# Minibinder variants against an Aminobacterium hydrogenase maturation protease

The target is the hydrogenase maturation protease from Aminobacterium.

Target sequence: MGTITLWGIGNPLFGDDGVGPFIAKELHKKRALHPITAIDCETIPENYIAPLKRNLPNLLLIVDAADMNLPPGSVRRIPLHMVENVSFSTHGLPLGMLLEDIAQKITIIYIGIQPFSQNLGESLSQKVKDAAEKLILILEKQHFEKIPLLYQENLSPK

Starting binder sequence: QPFSPEILEAIRRQLRRLLRGPKTPKDQAALRAIRRGLERGGVDFEAFVRETVDDPSQLEVVRQ

Every structure and every effect on binding described here comes from computation rather than experiment.

## Binder helix 2 and the target's loops

Gly37Ser sharply lowers predicted binding. In the starting binder, Gly37 sits in helix 2 and just grazes the target's Leu120, while the serine variant cannot be placed reliably on the target. The helix may pass too close to leave room for even a small side chain, though this is only an inference. The starting binder remains the parent sequence, on which the next variant is built.

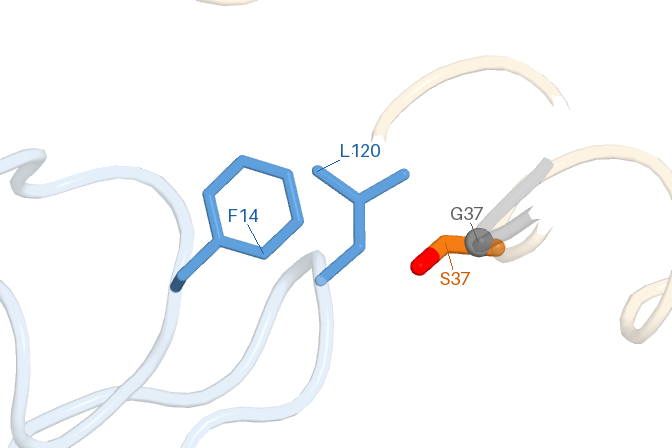
Gly37Ser is laid onto the earlier design's pose, with the old residue in gray, the new side chain in orange and the target's Phe14 and Leu120 in blue. Throughout, dashed lines are the polar contacts of just the one model drawn; the text goes by what most predictions agree on, which may be fewer bonds.

The Ala30Gln variant's engagement with the target is predicted to intensify. Ala30, also in helix 2, has no stable partner on the target, whereas glutamine hydrogen bonds to the target's loop residue Thr43. The longer polar side chain probably spans a gap that a methyl group cannot. Gln30 joins the parent sequence.

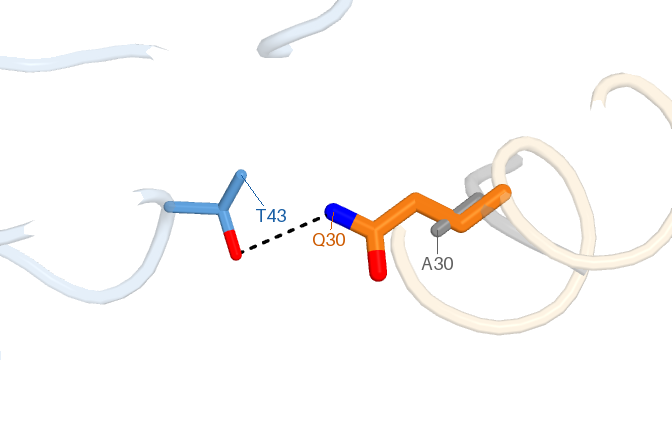
Ala30Gln is shown with the target's Thr43.

The modelled interaction between the target and the Arg40Ala variant is essentially unaffected. Arg40 in helix 2 only brushes the target's Asn119, and alanine makes no lasting contact, so the arginine seems to contribute little. The parent sequence keeps Arg40.

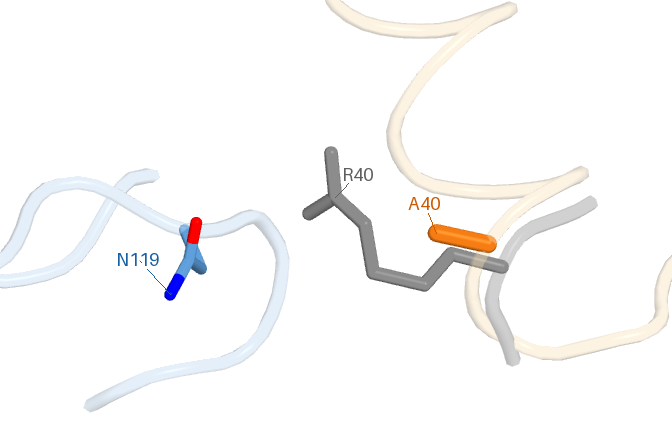
Arg40Ala is shown with the target's Asn119.

## Binder helix 1 at the target's Gly121

Relative to the parent sequence, Ile7Ser hardly alters the predicted association with the target. Ile7 in helix 1 rests against the target's Gly121, and serine replaces that packing with a hydrogen bond to the same residue's backbone. Glycine leaves its backbone accessible to either kind of contact. The mutation is not carried forward.

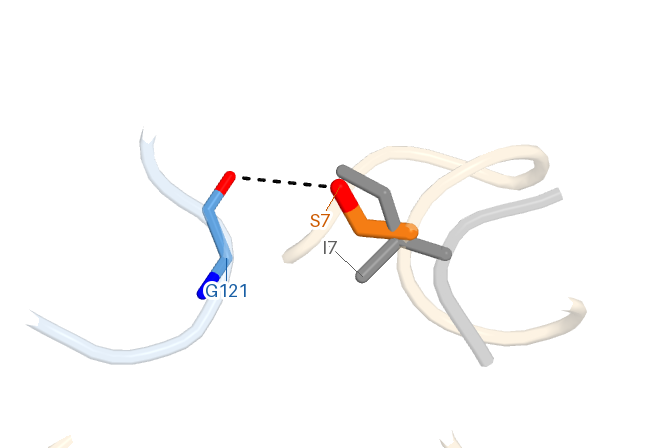
Ile7Ser is shown with the target's Gly121.

Here Ile7Asn keeps predicted binding about steady. Asparagine only skims the target's Gly121, giving up the isoleucine's packing without forming the serine's hydrogen bond. Together, the two variants suggest that little depends on this contact. Ile7 stays.

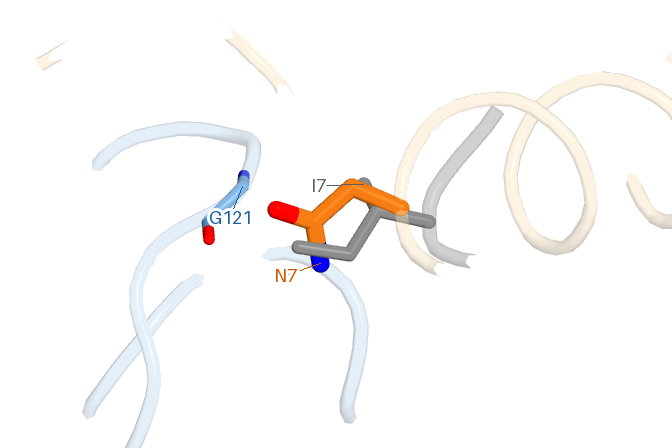
Ile7Asn appears beside the target's Gly121.

## Around the target's Leu13, Phe14, Asp17 and Asn119

The Ala33Arg variant is expected to engage the target more strongly. Ala33 in helix 2 lies against the target's Phe14. Arginine preserves that packing and adds a salt bridge to Asp17, in a target helix, although the binder's Gln30 loses its hydrogen bond to the target's Thr43. A long hydrocarbon stem ending in a positive charge plausibly suits a spot where an aromatic ring neighbours an acid. Arg33 enters the parent sequence.

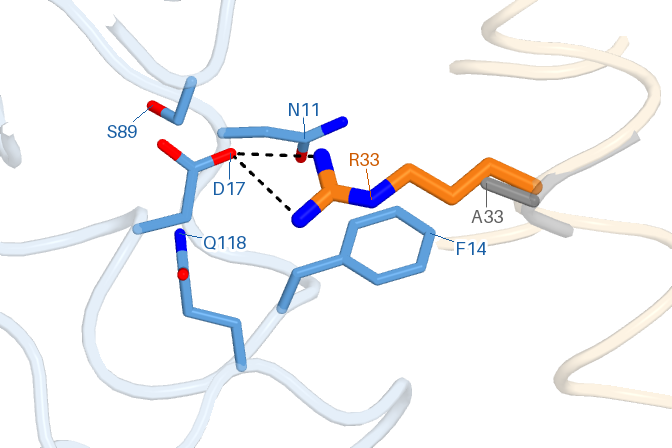
Ala33Arg is shown among the target's Asn11, Phe14, Asp17, Ser89 and Gln118.

The computed interaction between the target and the Arg40Trp variant suffers badly. Arginine's glancing contact with the target's Asn119 disappears, and tryptophan finds no consistent partner. Alanine gives up the same contact without harm, so the contacts do not explain the drop. The bulky ring may be hard to accommodate, and Arg40 is retained.

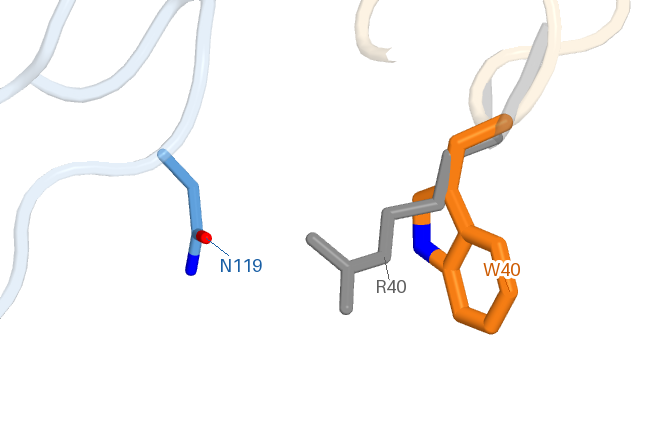
Arg40Trp is shown with the target's Asn119.

Compared with the parent sequence, Ala10Glu leaves the modelled association much the same. Ala10 in helix 1 only just reaches the target's Leu13. Glutamate packs against that leucine but brings its negative charge near the target's Glu42, while the binder's Arg13 gains a salt bridge to Glu42. The gains and the repulsion may cancel. Ala10 remains.

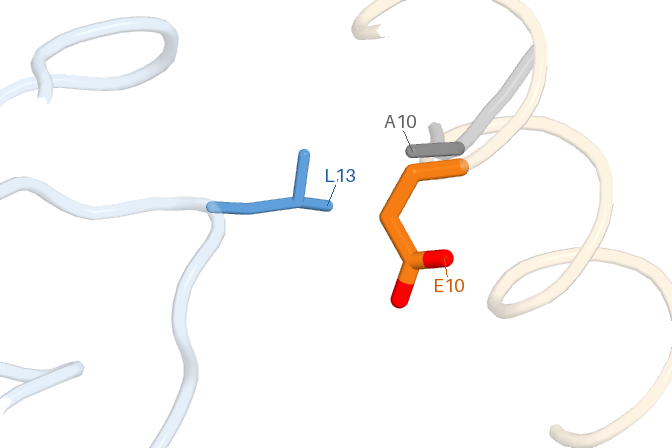
Ala10Glu is shown with the target's Leu13.

Here Arg33Leu lowers predicted binding. Leucine still lies against the target's Phe14 but cannot form the salt bridge with its Asp17. New packing between the binder's Gln30 and the target's Thr43 apparently fails to make up the difference, and the parent sequence keeps Arg33.

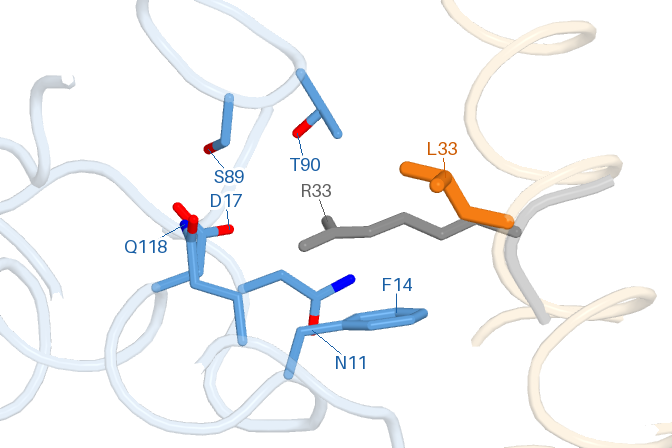
Arg33Leu is shown among the target's Asn11, Phe14, Asp17, Ser89, Thr90 and Gln118.

The Arg33Met variant's engagement with the target is predicted to fade. Methionine is long and flexible like arginine and maintains contact with the target's Phe14, but it has no charge to offer Asp17. Alanine, leucine and methionine all pack here and all trail arginine, which points to the salt bridge as its advantage. Arg33 stays.

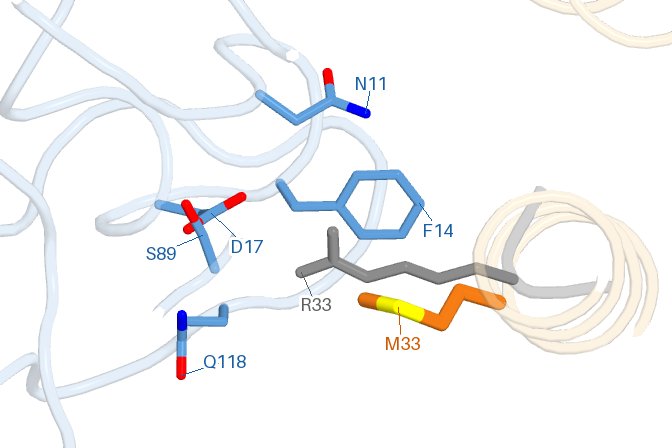
Arg33Met is shown among the target's Asn11, Phe14, Asp17, Ser89 and Gln118.

## Binder helix 2 and the target's Leu13, Phe14 and Leu120

The modelled interaction with the target benefits from Ile34Phe. Ile34 in helix 2 packs only against the target's Phe14, whereas phenylalanine also reaches the target's Leu13 and Leu120. These loop residues form a hydrophobic patch, and the broad aromatic ring probably covers it more completely than isoleucine can. Phe34 is carried into the parent sequence.

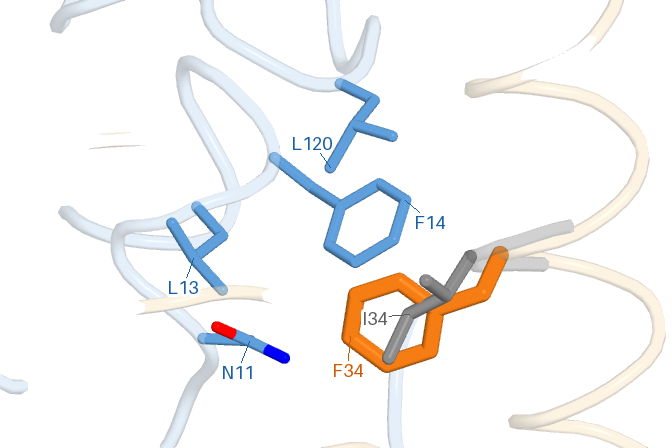
Ile34Phe is shown with the target's Asn11, Leu13, Phe14 and Leu120.

Relative to this parent sequence, Gln28Arg does not appreciably alter the computed association. Position 28 is in helix 2, but neither glutamine nor arginine holds a contact with the target there. An added positive charge seems to offer little without a partner, and the mutation is not kept.

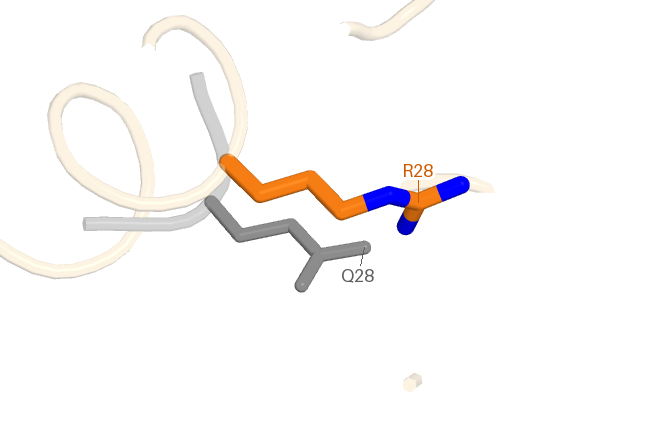
Gln28Arg is shown with no target residue near enough to draw.

Here Leu38Asn greatly lowers predicted binding. Leu38 in helix 2 sits against the target's Leu120, which asparagine scarcely reaches. Although the two side chains are similar in shape, a polar amide is a poor partner for leucine, so lost hydrophobic packing is the likely cause. Leu38 is retained.

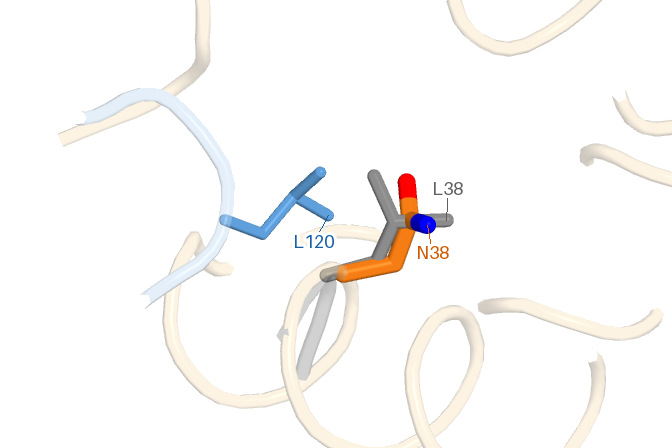
Leu38Asn is shown with the target's Leu120.

With Arg40Ala made again, now alongside Arg33 and Phe34, engagement with the target is expected to remain steady. As before, a faint contact with the target's Asn119 goes and nothing replaces it. The arginine looks dispensable in both backgrounds, but removing it brings no clear gain, so the parent sequence is unchanged.

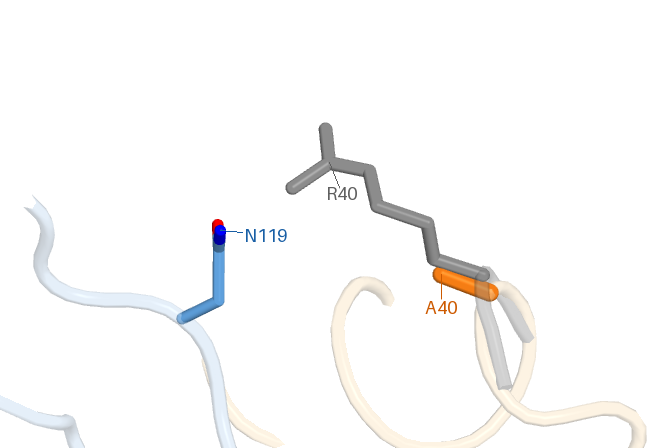
Arg40Ala is shown again with the target's Asn119.

## The binder's N-terminal loop and helix 1

The predicted interaction between the target and the Ile7Tyr variant suffers. Tyrosine keeps the isoleucine's contact with the target's Gly121, and it also packs against the target's Leu13 and hydrogen bonds to that residue's backbone. Meanwhile, the binder's Ile11 loses its own packing against Leu13. Since the smaller serine and asparagine are tolerated at position 7, the large ring may be making its contacts at the expense of a more useful neighbour. Ile7 stays.

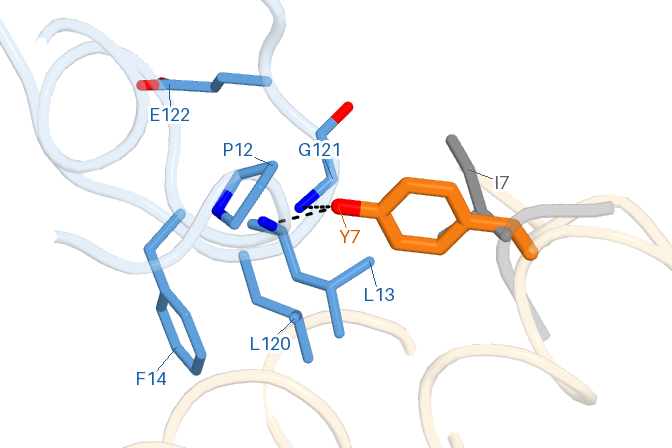
Ile7Tyr is shown among the target's Pro12, Leu13, Phe14, Leu120, Gly121 and Glu122.

Relative to the parent sequence, Ile11Leu severely weakens the modelled association. Either side chain at this helix 1 position contacts the target's Leu13 and Leu120, and the differences appear elsewhere. The binder's Phe34 loses its packing against those same leucines, and its Phe3 comes away from the target's Gly121, while its Lys26 gains a contact with the target's Leu93. Moving the side chain's branch point may shift how the whole hydrophobic face sits on the target. Ile11 is kept.

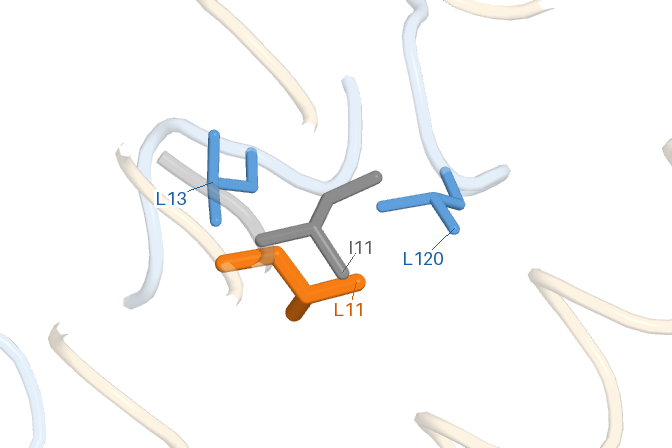
Ile11Leu is shown with the target's Leu13 and Leu120.

Here Phe3Tyr lowers computed binding. From the binder's N-terminal loop, both rings lie against the target's Leu120 and Gly121, so the contacts leave the loss unexplained. The added hydroxyl may be poorly suited to these surroundings. The parent sequence keeps Phe3.

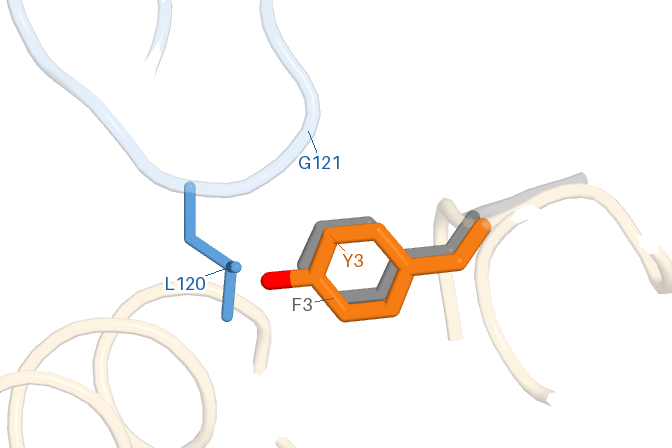
Phe3Tyr is shown with the target's Leu120 and Gly121.

## Binder position 34 and the target's Asn11 to Phe14 loop

The Phe34Tyr variant's engagement with the target is predicted to hold about steady. Tyrosine preserves the ring's packing against the target's Leu13, Phe14 and Leu120 and adds a hydrogen bond to its Asn11. However, the binder's Gln14 loses its own hydrogen bond to Asn11, and the binder's Ile11 and Gln14 both stop packing against Leu13. The new bond appears to be a trade with no net gain, and Phe34 remains.

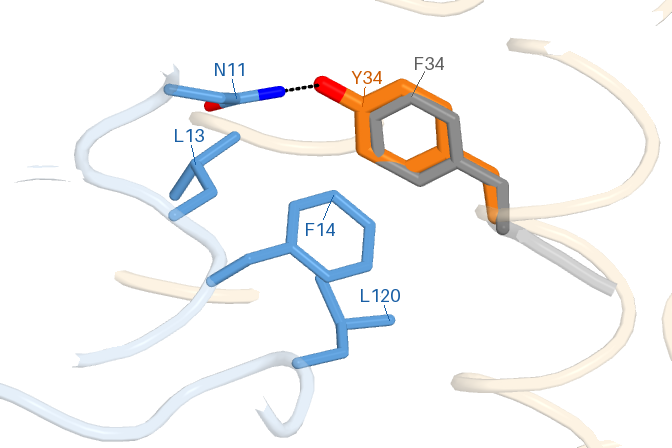
Phe34Tyr is shown with the target's Asn11, Leu13, Phe14 and Leu120.

The modelled interaction between the target and the Phe34Met variant suffers. Methionine retains the contact with the target's Leu120 but gives up those with its Leu13 and Phe14. Like isoleucine, it covers only part of the patch, which suggests that the breadth of an aromatic ring matters beyond hydrophobicity alone. Phe34 is retained.

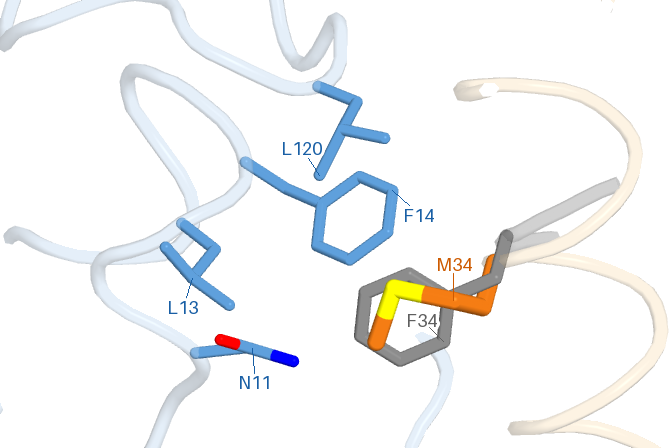
Phe34Met is shown with the target's Asn11, Leu13, Phe14 and Leu120.

## The whole interface

The best design of the series carries Ala30Gln, Ala33Arg and Ile34Phe, and its predicted binding is far better than that of the starting binder.

Final binder sequence: QPFSPEILEAIRRQLRRLLRGPKTPKDQAQLRRFRRGLERGGVDFEAFVRETVDDPSQLEVVRQ

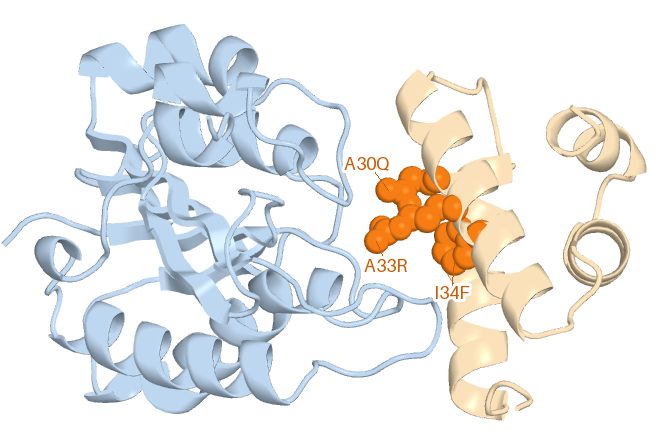
The final complex is shown with the target in pale blue, the binder in pale orange and the side chains that differ from the start as orange spheres.

The predictions favor a binder that covers the target's Leu13, Phe14 and Leu120 with closely fitted hydrophobic side chains. Binder position 34 does best with an aromatic ring that spans the patch, either phenylalanine or tyrosine. Around it, the binder's Ile11, Leu38 and Phe3 are each preferred to the one alternative tried. Even conservative changes can be costly here, with a large predicted loss for Ile11Leu and a clear one for Phe3Tyr.

Beside the patch, the predictions favor long side chains that reach polar partners. Arginine at binder position 33 both lies against the target's Phe14 and pairs with its Asp17. Glutamine is preferred to alanine at position 30, although its partner varies, and in the final design it hydrogen bonds to the backbone of the target's Thr90. The binder's Gln14 bonds to the target's Asn11, and its Lys26 to the target's Glu46 and the backbone of Thr43, but no variant tests how much either contributes.

Binder positions 7, 10, 28 and 40 accept some mutations with little predicted effect, and an extra hydrogen bond or charge is no assurance of a gain. The predictions argue against a large ring at position 7 or 40, a polar residue in place of Leu38, loss of the positive charge at 33, and even a side chain as small as serine in place of Gly37.